# Fitting a minibinder to a cyclophilin-like domain

A patch of strands and loops, rich in aromatic rings and dotted with acidic side chains, lies on the surface of a cyclophilin-like domain-containing protein from Bacillota. An 80-residue minibinder is modelled across it, making contact mainly through helix 4, with help from helix 3 and the loop between them.

Target sequence: MQILVQWNGHTIIFELNGSPAARSLYSQLPLNVEIEDYGSNEKIFYPPDELEIGDTPLTEGGEKGGLAYFAPWKDVVMYYGSFGSYNGLYDLGTAISGSEWIEELSGKILIEPAEKPV

Starting binder: GLEEEVEELFEEFLAKLEAEGKEPDEEVFYALFAEVLLAHLRGEKSEEELKEENKKLWKEYTGLDDPDYDRAMFAFIISQ

The predicted pose of the binder on its target:
Amino acid sequence: MQILVQWNGHTIIFELNGSPAARSLYSQLPLNVEIEDYGSNEKIFYPPDELEIGDTPLTEGGEKGGLAYFAPWKDVVMYYGSFGSYNGLYDLGTAISGSEWIEELSGKILIEPAEKPV
Amino acid sequence: GLEEEVEELFEEFLAKLEAEGKEPDEEVFYALFAEVLLAHLRGEKSEEELKEENKKLWKEYTGLDDPDYDRAMFAFIISQ
Repeated sequence: MQILVQWNGHTIIFELNGSPAARSLYSQLPLNVEIEDYGSNEKIFYPPDELEIGDTPLTEGGEKGGLAYFAPWKDVVMYYGSFGSYNGLYDLGTAISGSEWIEELSGKILIEPAEKPV
Repeated sequence: GLEEEVEELFEEFLAKLEAEGKEPDEEVFYALFAEVLLAHLRGEKSEEELKEENKKLWKEYTGLDDPDYDRAMFAFIISQ
């Protein structure tokens, strides 16, 4: 299950882990959302509906390309630097292509499913 | 427990402050933490207001913009 982040002629591909939260995000696509910066390692957007958590695993931390959901703020986080592990931060997947563009994201992005309908 | 979780966050935070050449004050740290926690427990502020207050207080106190600490402390506070 893959998603495309389209921005300024560039494409980032994330491989989702198939967790409840990842499926919840996928079910809302396509999305046009505004990107926000936070700190020096996060690009954030707010899905229109909060994600269903279920048994989605917490992140164990990671590096550039990580994709997570922070349930307390209801934001999806695309990481372009190191990040830690703590309660409320759920793992959605990771970038498999185009992670170098995460740090450059700004303004509006288009998020869409990568796979064709069956 | 809960006290250990806060101490671990604070110790990592102290290390970052020292690397920035700052002198951390434990009494100020715990006063800021207690202020946000009490506002939550008393129902004085919405979760959105607490999110913004937590971000503001930590940035003003530390001079650091470190999302891991901000998010972790917020998640702990609202779980109380």

Every structure and every effect on binding here comes from computation, not from measurement. Each trial edits the best design so far, called the template, and is compared with it. Residues belong to the binder unless marked as the target's.

## 1. Lys51, Asp68 and Phe74

Do isoleucine in place of Lys51, tyrosine in place of Asp68 and leucine in place of Phe74 improve or spoil binding? They are predicted to spoil it.

Position 51, on helix 3, loses its hydrogen bond to target Tyr46. On helix 4, position 68 loses one to the backbone of target Gly84, and position 74 trades target Pro72 and Trp73 for target Phe70. New contacts elsewhere apparently fail to compensate.

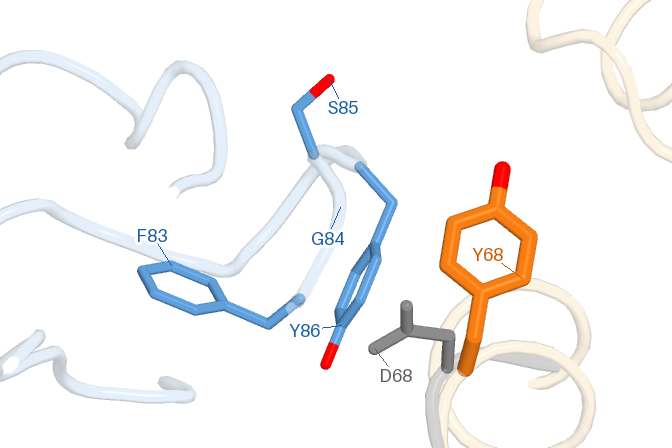
Tyrosine (orange) in place of Asp68 (gray), with target Phe83, Gly84, Ser85 and Tyr86 in blue. These views use one predicted model apiece and draw its polar contacts as dashes; the discussion ignores those that don't recur across predictions.

## 2. Lys51

Would isoleucine in place of Lys51 alone hurt the binder's grip? Yes, predicted binding weakens.

Isoleucine still rests against target Trp73, but has no amino group to bond with target Tyr46. The binder's Asp70 also slips off target Trp73. Lysine's long stem and polar tip seem the better fit.

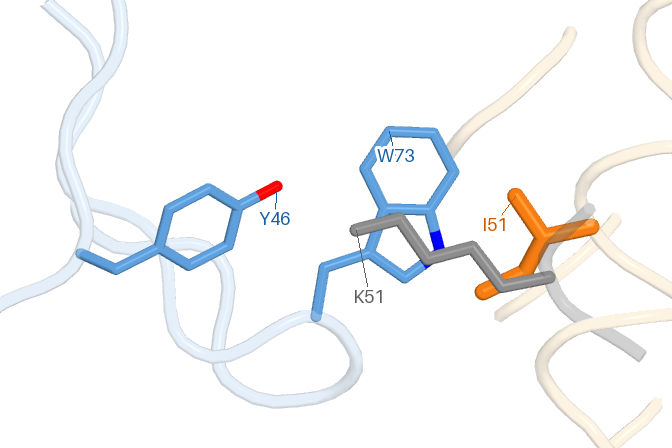
Isoleucine in place of Lys51, beside target Tyr46 and Trp73.

## 3. Glu18, Val36 and Glu52

Do lysines in place of Glu18 and Glu52, with isoleucine in place of Val36, weaken the interaction? No, the modelled interaction tightens, and this becomes the template.

These positions, spread over helices 1 to 3, make no lasting contact with the target before or after, so contacts do not explain the gain.

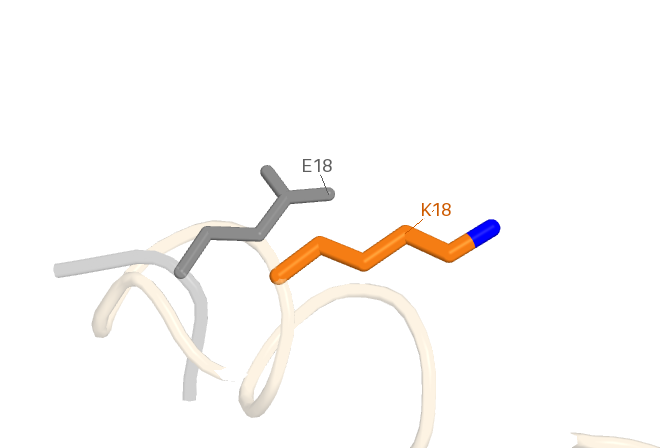
Lysine in place of Glu18, with no target residue near enough to draw.

## 4. Asp68

Does leucine in place of Asp68 help or harm binding? It greatly harms predicted binding.

Aspartate sits close to the like charge of target Glu42, but it also hydrogen-bonds to the backbone of target Gly84 and touches target Phe83 and Tyr86. The leucine variant cannot be placed reliably. Losing the hydrogen bond may cost more than removing the repulsion saves.

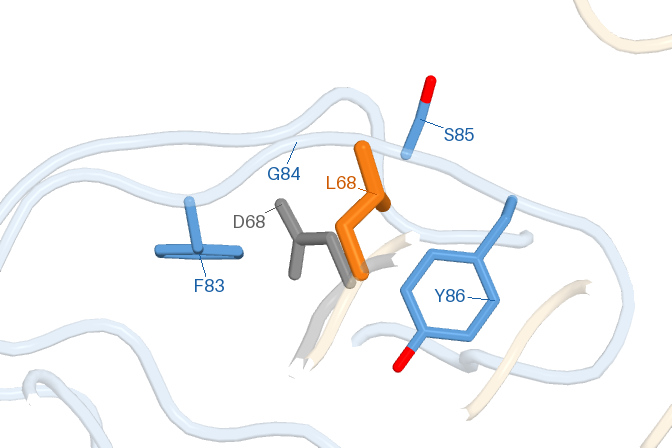
Leucine in place of Asp68, beside target Phe83 through Tyr86.

## 5. Lys16 and Glu47

Would arginine in place of Lys16 and isoleucine in place of Glu47 loosen the grip? Yes, binding is expected to weaken.

Neither original residue has a steady target partner. Now Arg16, on helix 1, grazes target Asn87, and Ile47, on helix 3, brushes target Pro72. Lys51 gains a hydrogen bond to the backbone of target Trp73, while Asp65 leaves target Gly39. These shifts reveal no clear cause.

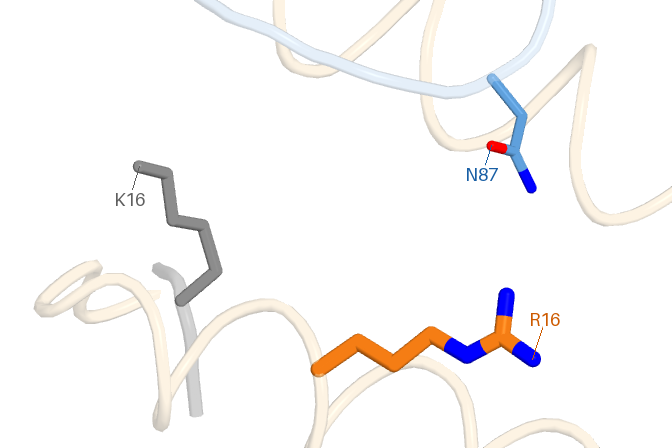
Arginine in place of Lys16 near target Asn87, with the old binder laid onto the new pose.

## 6. Lys51, Asp68 and Asp70

Do isoleucine in place of Lys51, glutamate in place of Asp68 and asparagine in place of Asp70 weaken the interaction? Yes, the computed interaction is weaker.

Position 51 touches only target Trp73 either way. Glu68 keeps target Tyr86 but loses target Phe83 and Gly84. Asn70, on helix 4, retains the hydrogen bond to target Tyr38 but stops packing against that ring and target Trp73. A new salt bridge from Glu47 to target Lys74 and contacts from Asn54 to target Trp73 seem insufficient to offset this.

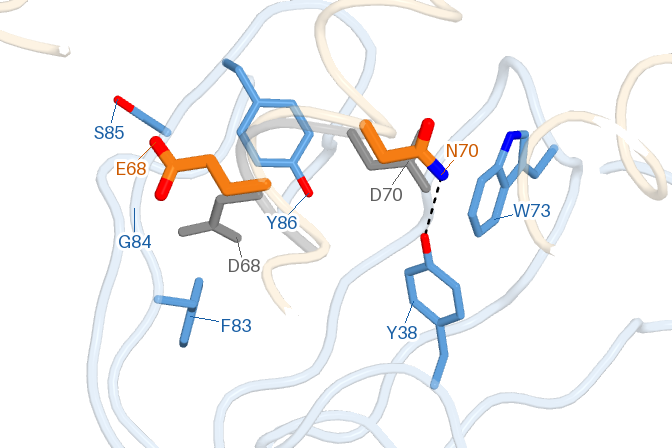
Glutamate in place of Asp68 and asparagine in place of Asp70, with target Tyr38, Trp73 and Phe83 through Tyr86.

## 7. Lys51 and Ala75

Do glutamine in place of Lys51 and lysine in place of Ala75 improve or spoil binding? They spoil predicted binding badly.

In the template, Lys51 lies against target Trp73 and Ala75, on helix 4, against target Phe70. The variant has no trustworthy bound arrangement. A long, charged lysine may not fit where a methyl group meets a ring, though neither edit is tested alone.

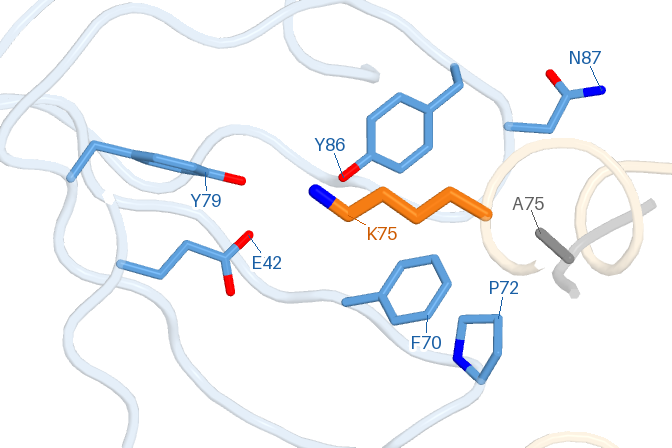
Lysine in place of Ala75, laid onto the template's pose near target Phe70, Pro72 and Tyr86.

## 8. Arg71 and Phe74

Would alanine in place of Arg71 and tryptophan in place of Phe74 hurt the grip? Yes, the modelled grip is far weaker.

Arg71, on helix 4, forms salt bridges with target Glu42 and Asp75 while nestling among target Phe70, Trp73 and Tyr86. Alanine has neither the charge nor the reach for this, and tryptophan may crowd target Pro72 and Trp73. Either could explain why no convincing complex emerges.

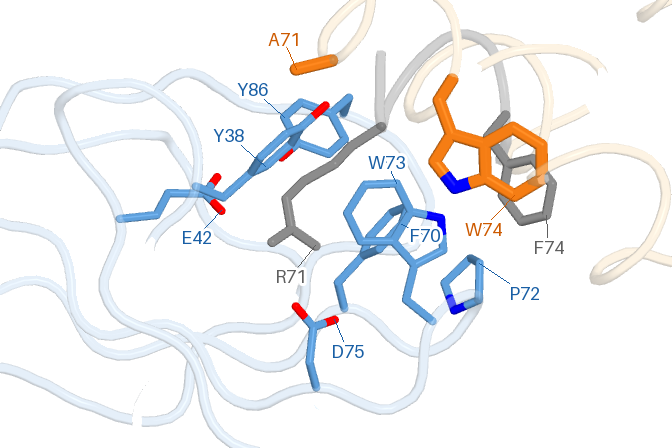
Alanine in place of Arg71 and tryptophan in place of Phe74, laid onto the template's pose near target Glu42, Pro72, Trp73 and Asp75.

## 9. Asp70, Phe74 and Ile78

Does glutamate in place of Asp70, with methionines in place of Phe74 and Ile78, weaken the interaction? Yes, the predicted loss is large.

Glu70 still hydrogen-bonds to target Tyr38, but no longer lies against it or target Trp73. Both methionines lose target Pro72, although Met74 keeps target Trp73. The more flexible side chains probably fit this surface less snugly.

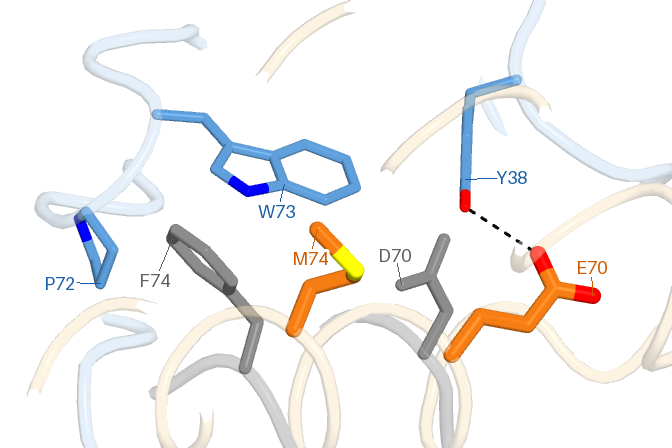
Glutamate in place of Asp70 and methionine in place of Phe74, with target Tyr38, Pro72 and Trp73.

## 10. Ala31, Leu41 and Pro67

Do lysines in place of Ala31 and Leu41, with alanine in place of Pro67, help or harm binding? They are computed to harm it.

The helix 2 positions, 31 and 41, have no steady target contact either way. On helix 4, Ala67 keeps target Tyr38 and Glu42 but loses target Gly39, while Asp65 gains a backbone hydrogen bond to target Ser40. The missing proline ring may matter, but so may the lysines.

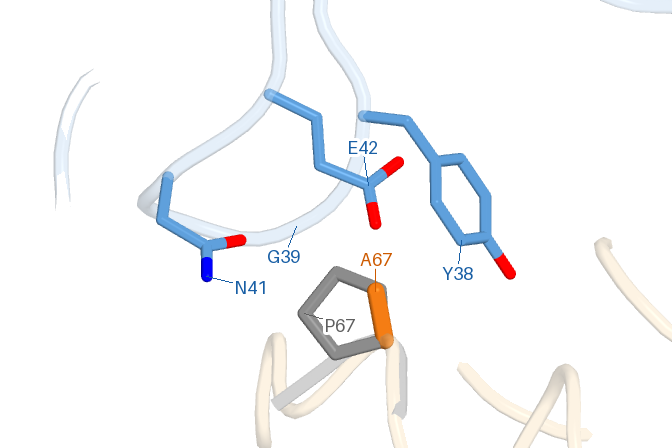
Alanine in place of Pro67, with target Tyr38, Gly39, Asn41 and Glu42.

## 11. Pro67

Would aspartate in place of Pro67 loosen the grip? Yes, predicted binding falls sharply.

Proline sits against target Tyr38, Gly39 and Glu42, whereas the variant's placement is uncertain. Like alanine, aspartate gives up the rigid ring, and its charge probably adds repulsion from target Glu42.

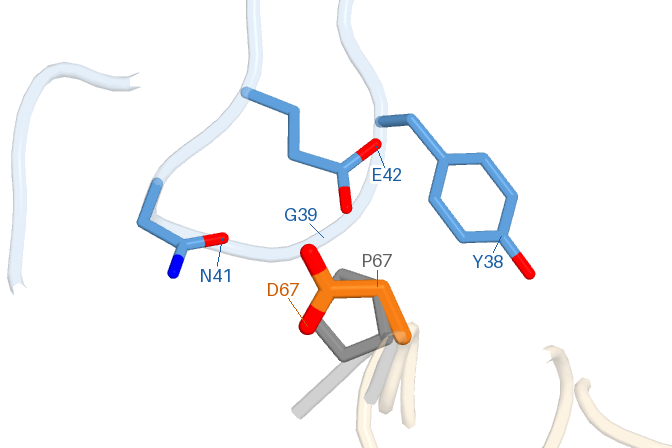
Aspartate in place of Pro67, with target Tyr38, Gly39, Asn41 and Glu42.

## 12. Asp68

Does glutamate in place of Asp68, on its own, weaken the interaction? Yes, the modelled interaction weakens.

The charge is unchanged and contact with target Tyr86 survives, but the hydrogen bond to target Gly84 and the packing against target Phe83 vanish. One extra carbon seems to push the carboxylate out of position.

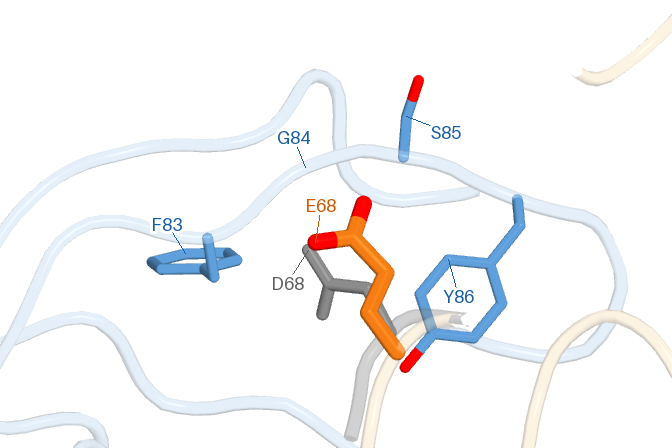
Glutamate in place of Asp68, beside target Phe83 through Tyr86.

## 13. Glu47 and Asn54

Do isoleucine in place of Glu47 and glutamine in place of Asn54 improve or spoil binding? They improve predicted binding, and both join the template.

Neither helix 3 position steadily touches the target before or after, leaving the gain unexplained. Ile47 also appears in the unsuccessful trial 5, so an edit is hard to judge from one combination.

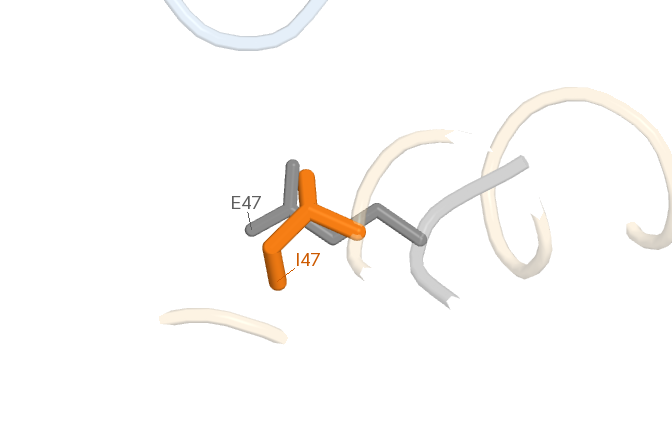
Isoleucine in place of Glu47, with no target residue near enough to draw.

## 14. Tyr69

Would methionine in place of Tyr69 hurt the grip? No, it is expected to improve it, and the edit enters the template.

Although on helix 4, neither side chain holds a contact with the target. Elsewhere, Asp65 gains hydrogen bonds to the backbone and side chain of target Ser40, Lys55 settles against target Tyr38, and Pro67 leaves target Gly39. The benefit may come indirectly, through a shift in how the binder sits.

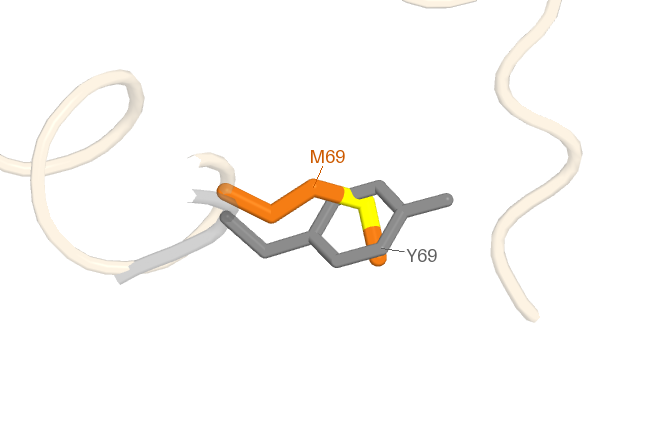
Methionine in place of Tyr69, with no target residue near enough to draw.

## 15. Asp68 and Ile78

Do tyrosines in place of Asp68 and Ile78 weaken the interaction? Yes, the computed interaction is far weaker.

The edits replace the aspartate bonded to target Gly84 and the isoleucine resting on target Pro72, and no dependable pose results. A bulky ring may be too much at either site.

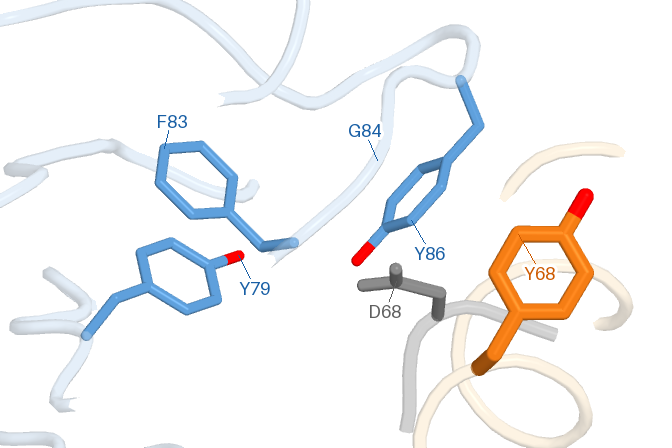
Tyrosine in place of Asp68, with target Tyr79, Phe83, Gly84 and Tyr86.

## 16. Lys56 and Asp68

Do glutamates in place of Lys56 and Asp68 help or harm binding? They are predicted to harm it.

Position 56, on helix 3, has no steady partner either way, while Glu68 again loses target Phe83 and Gly84. Asp65 also releases target Ser40 and Lys55 leaves target Tyr38, despite gains at Lys51 and Pro67. Trial 12 suggests that Glu68 contributes to the decline.

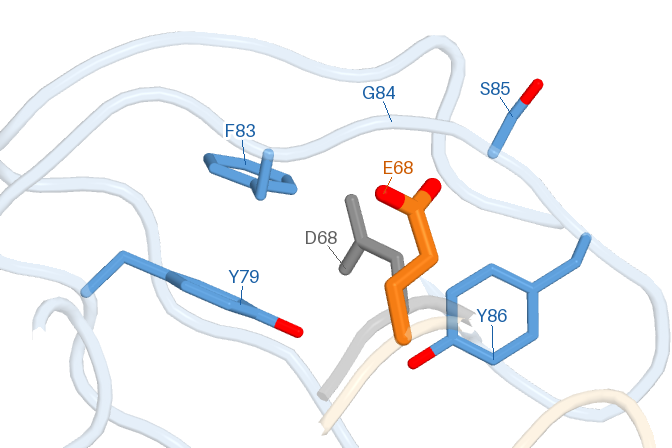
Glutamate in place of Asp68, with target Tyr79 and Phe83 through Tyr86.

## What this target wants

The best design comes from trial 14, with far better predicted binding than the start. It carries Lys18, Ile36, Ile47, Lys52, Gln54 and Met69, none of which steadily touches the target.

Final binder: GLEEEVEELFEEFLAKLKAEGKEPDEEVFYALFAEILLAHLRGEKSIEELKKEQKKLWKEYTGLDDPDMDRAMFAFIISQ

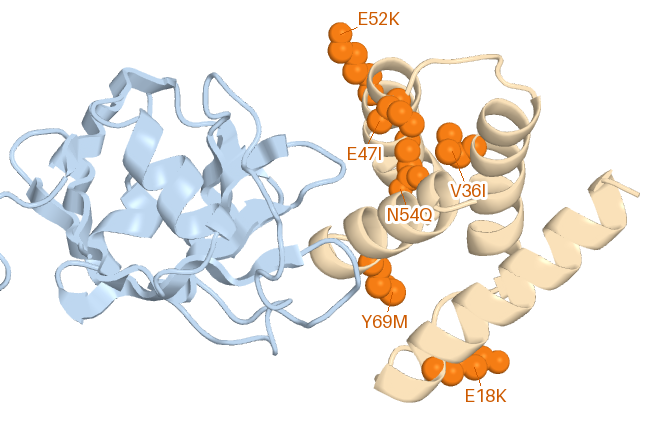
The final complex, with the target pale blue, the binder pale orange and side chains changed from the start as orange spheres.

The predictions favor keeping the contact face of helix 4 intact. That means a long, positive Arg71 among the target's acids and rings, a short Asp68 bonded to target Gly84, and Asp70 bonded to target Tyr38. Nonpolar packing comes from a rigid Pro67, small Ala72 and Ala75, and Phe74 and Ile78 over target Pro72. Lys51 and Lys55 add long stems against target Trp73, and Asp65 bonds to target Ser40. Among these, only positions 51, 67 and 68 are tested singly.

The predictions disfavor a longer or nonpolar residue at 68, an acid at 67 and isoleucine at 51, as well as combinations that strip Arg71, put lysine at 75 or replace Phe74 or Ile78. The predicted gains all come from editing positions outside the direct contacts.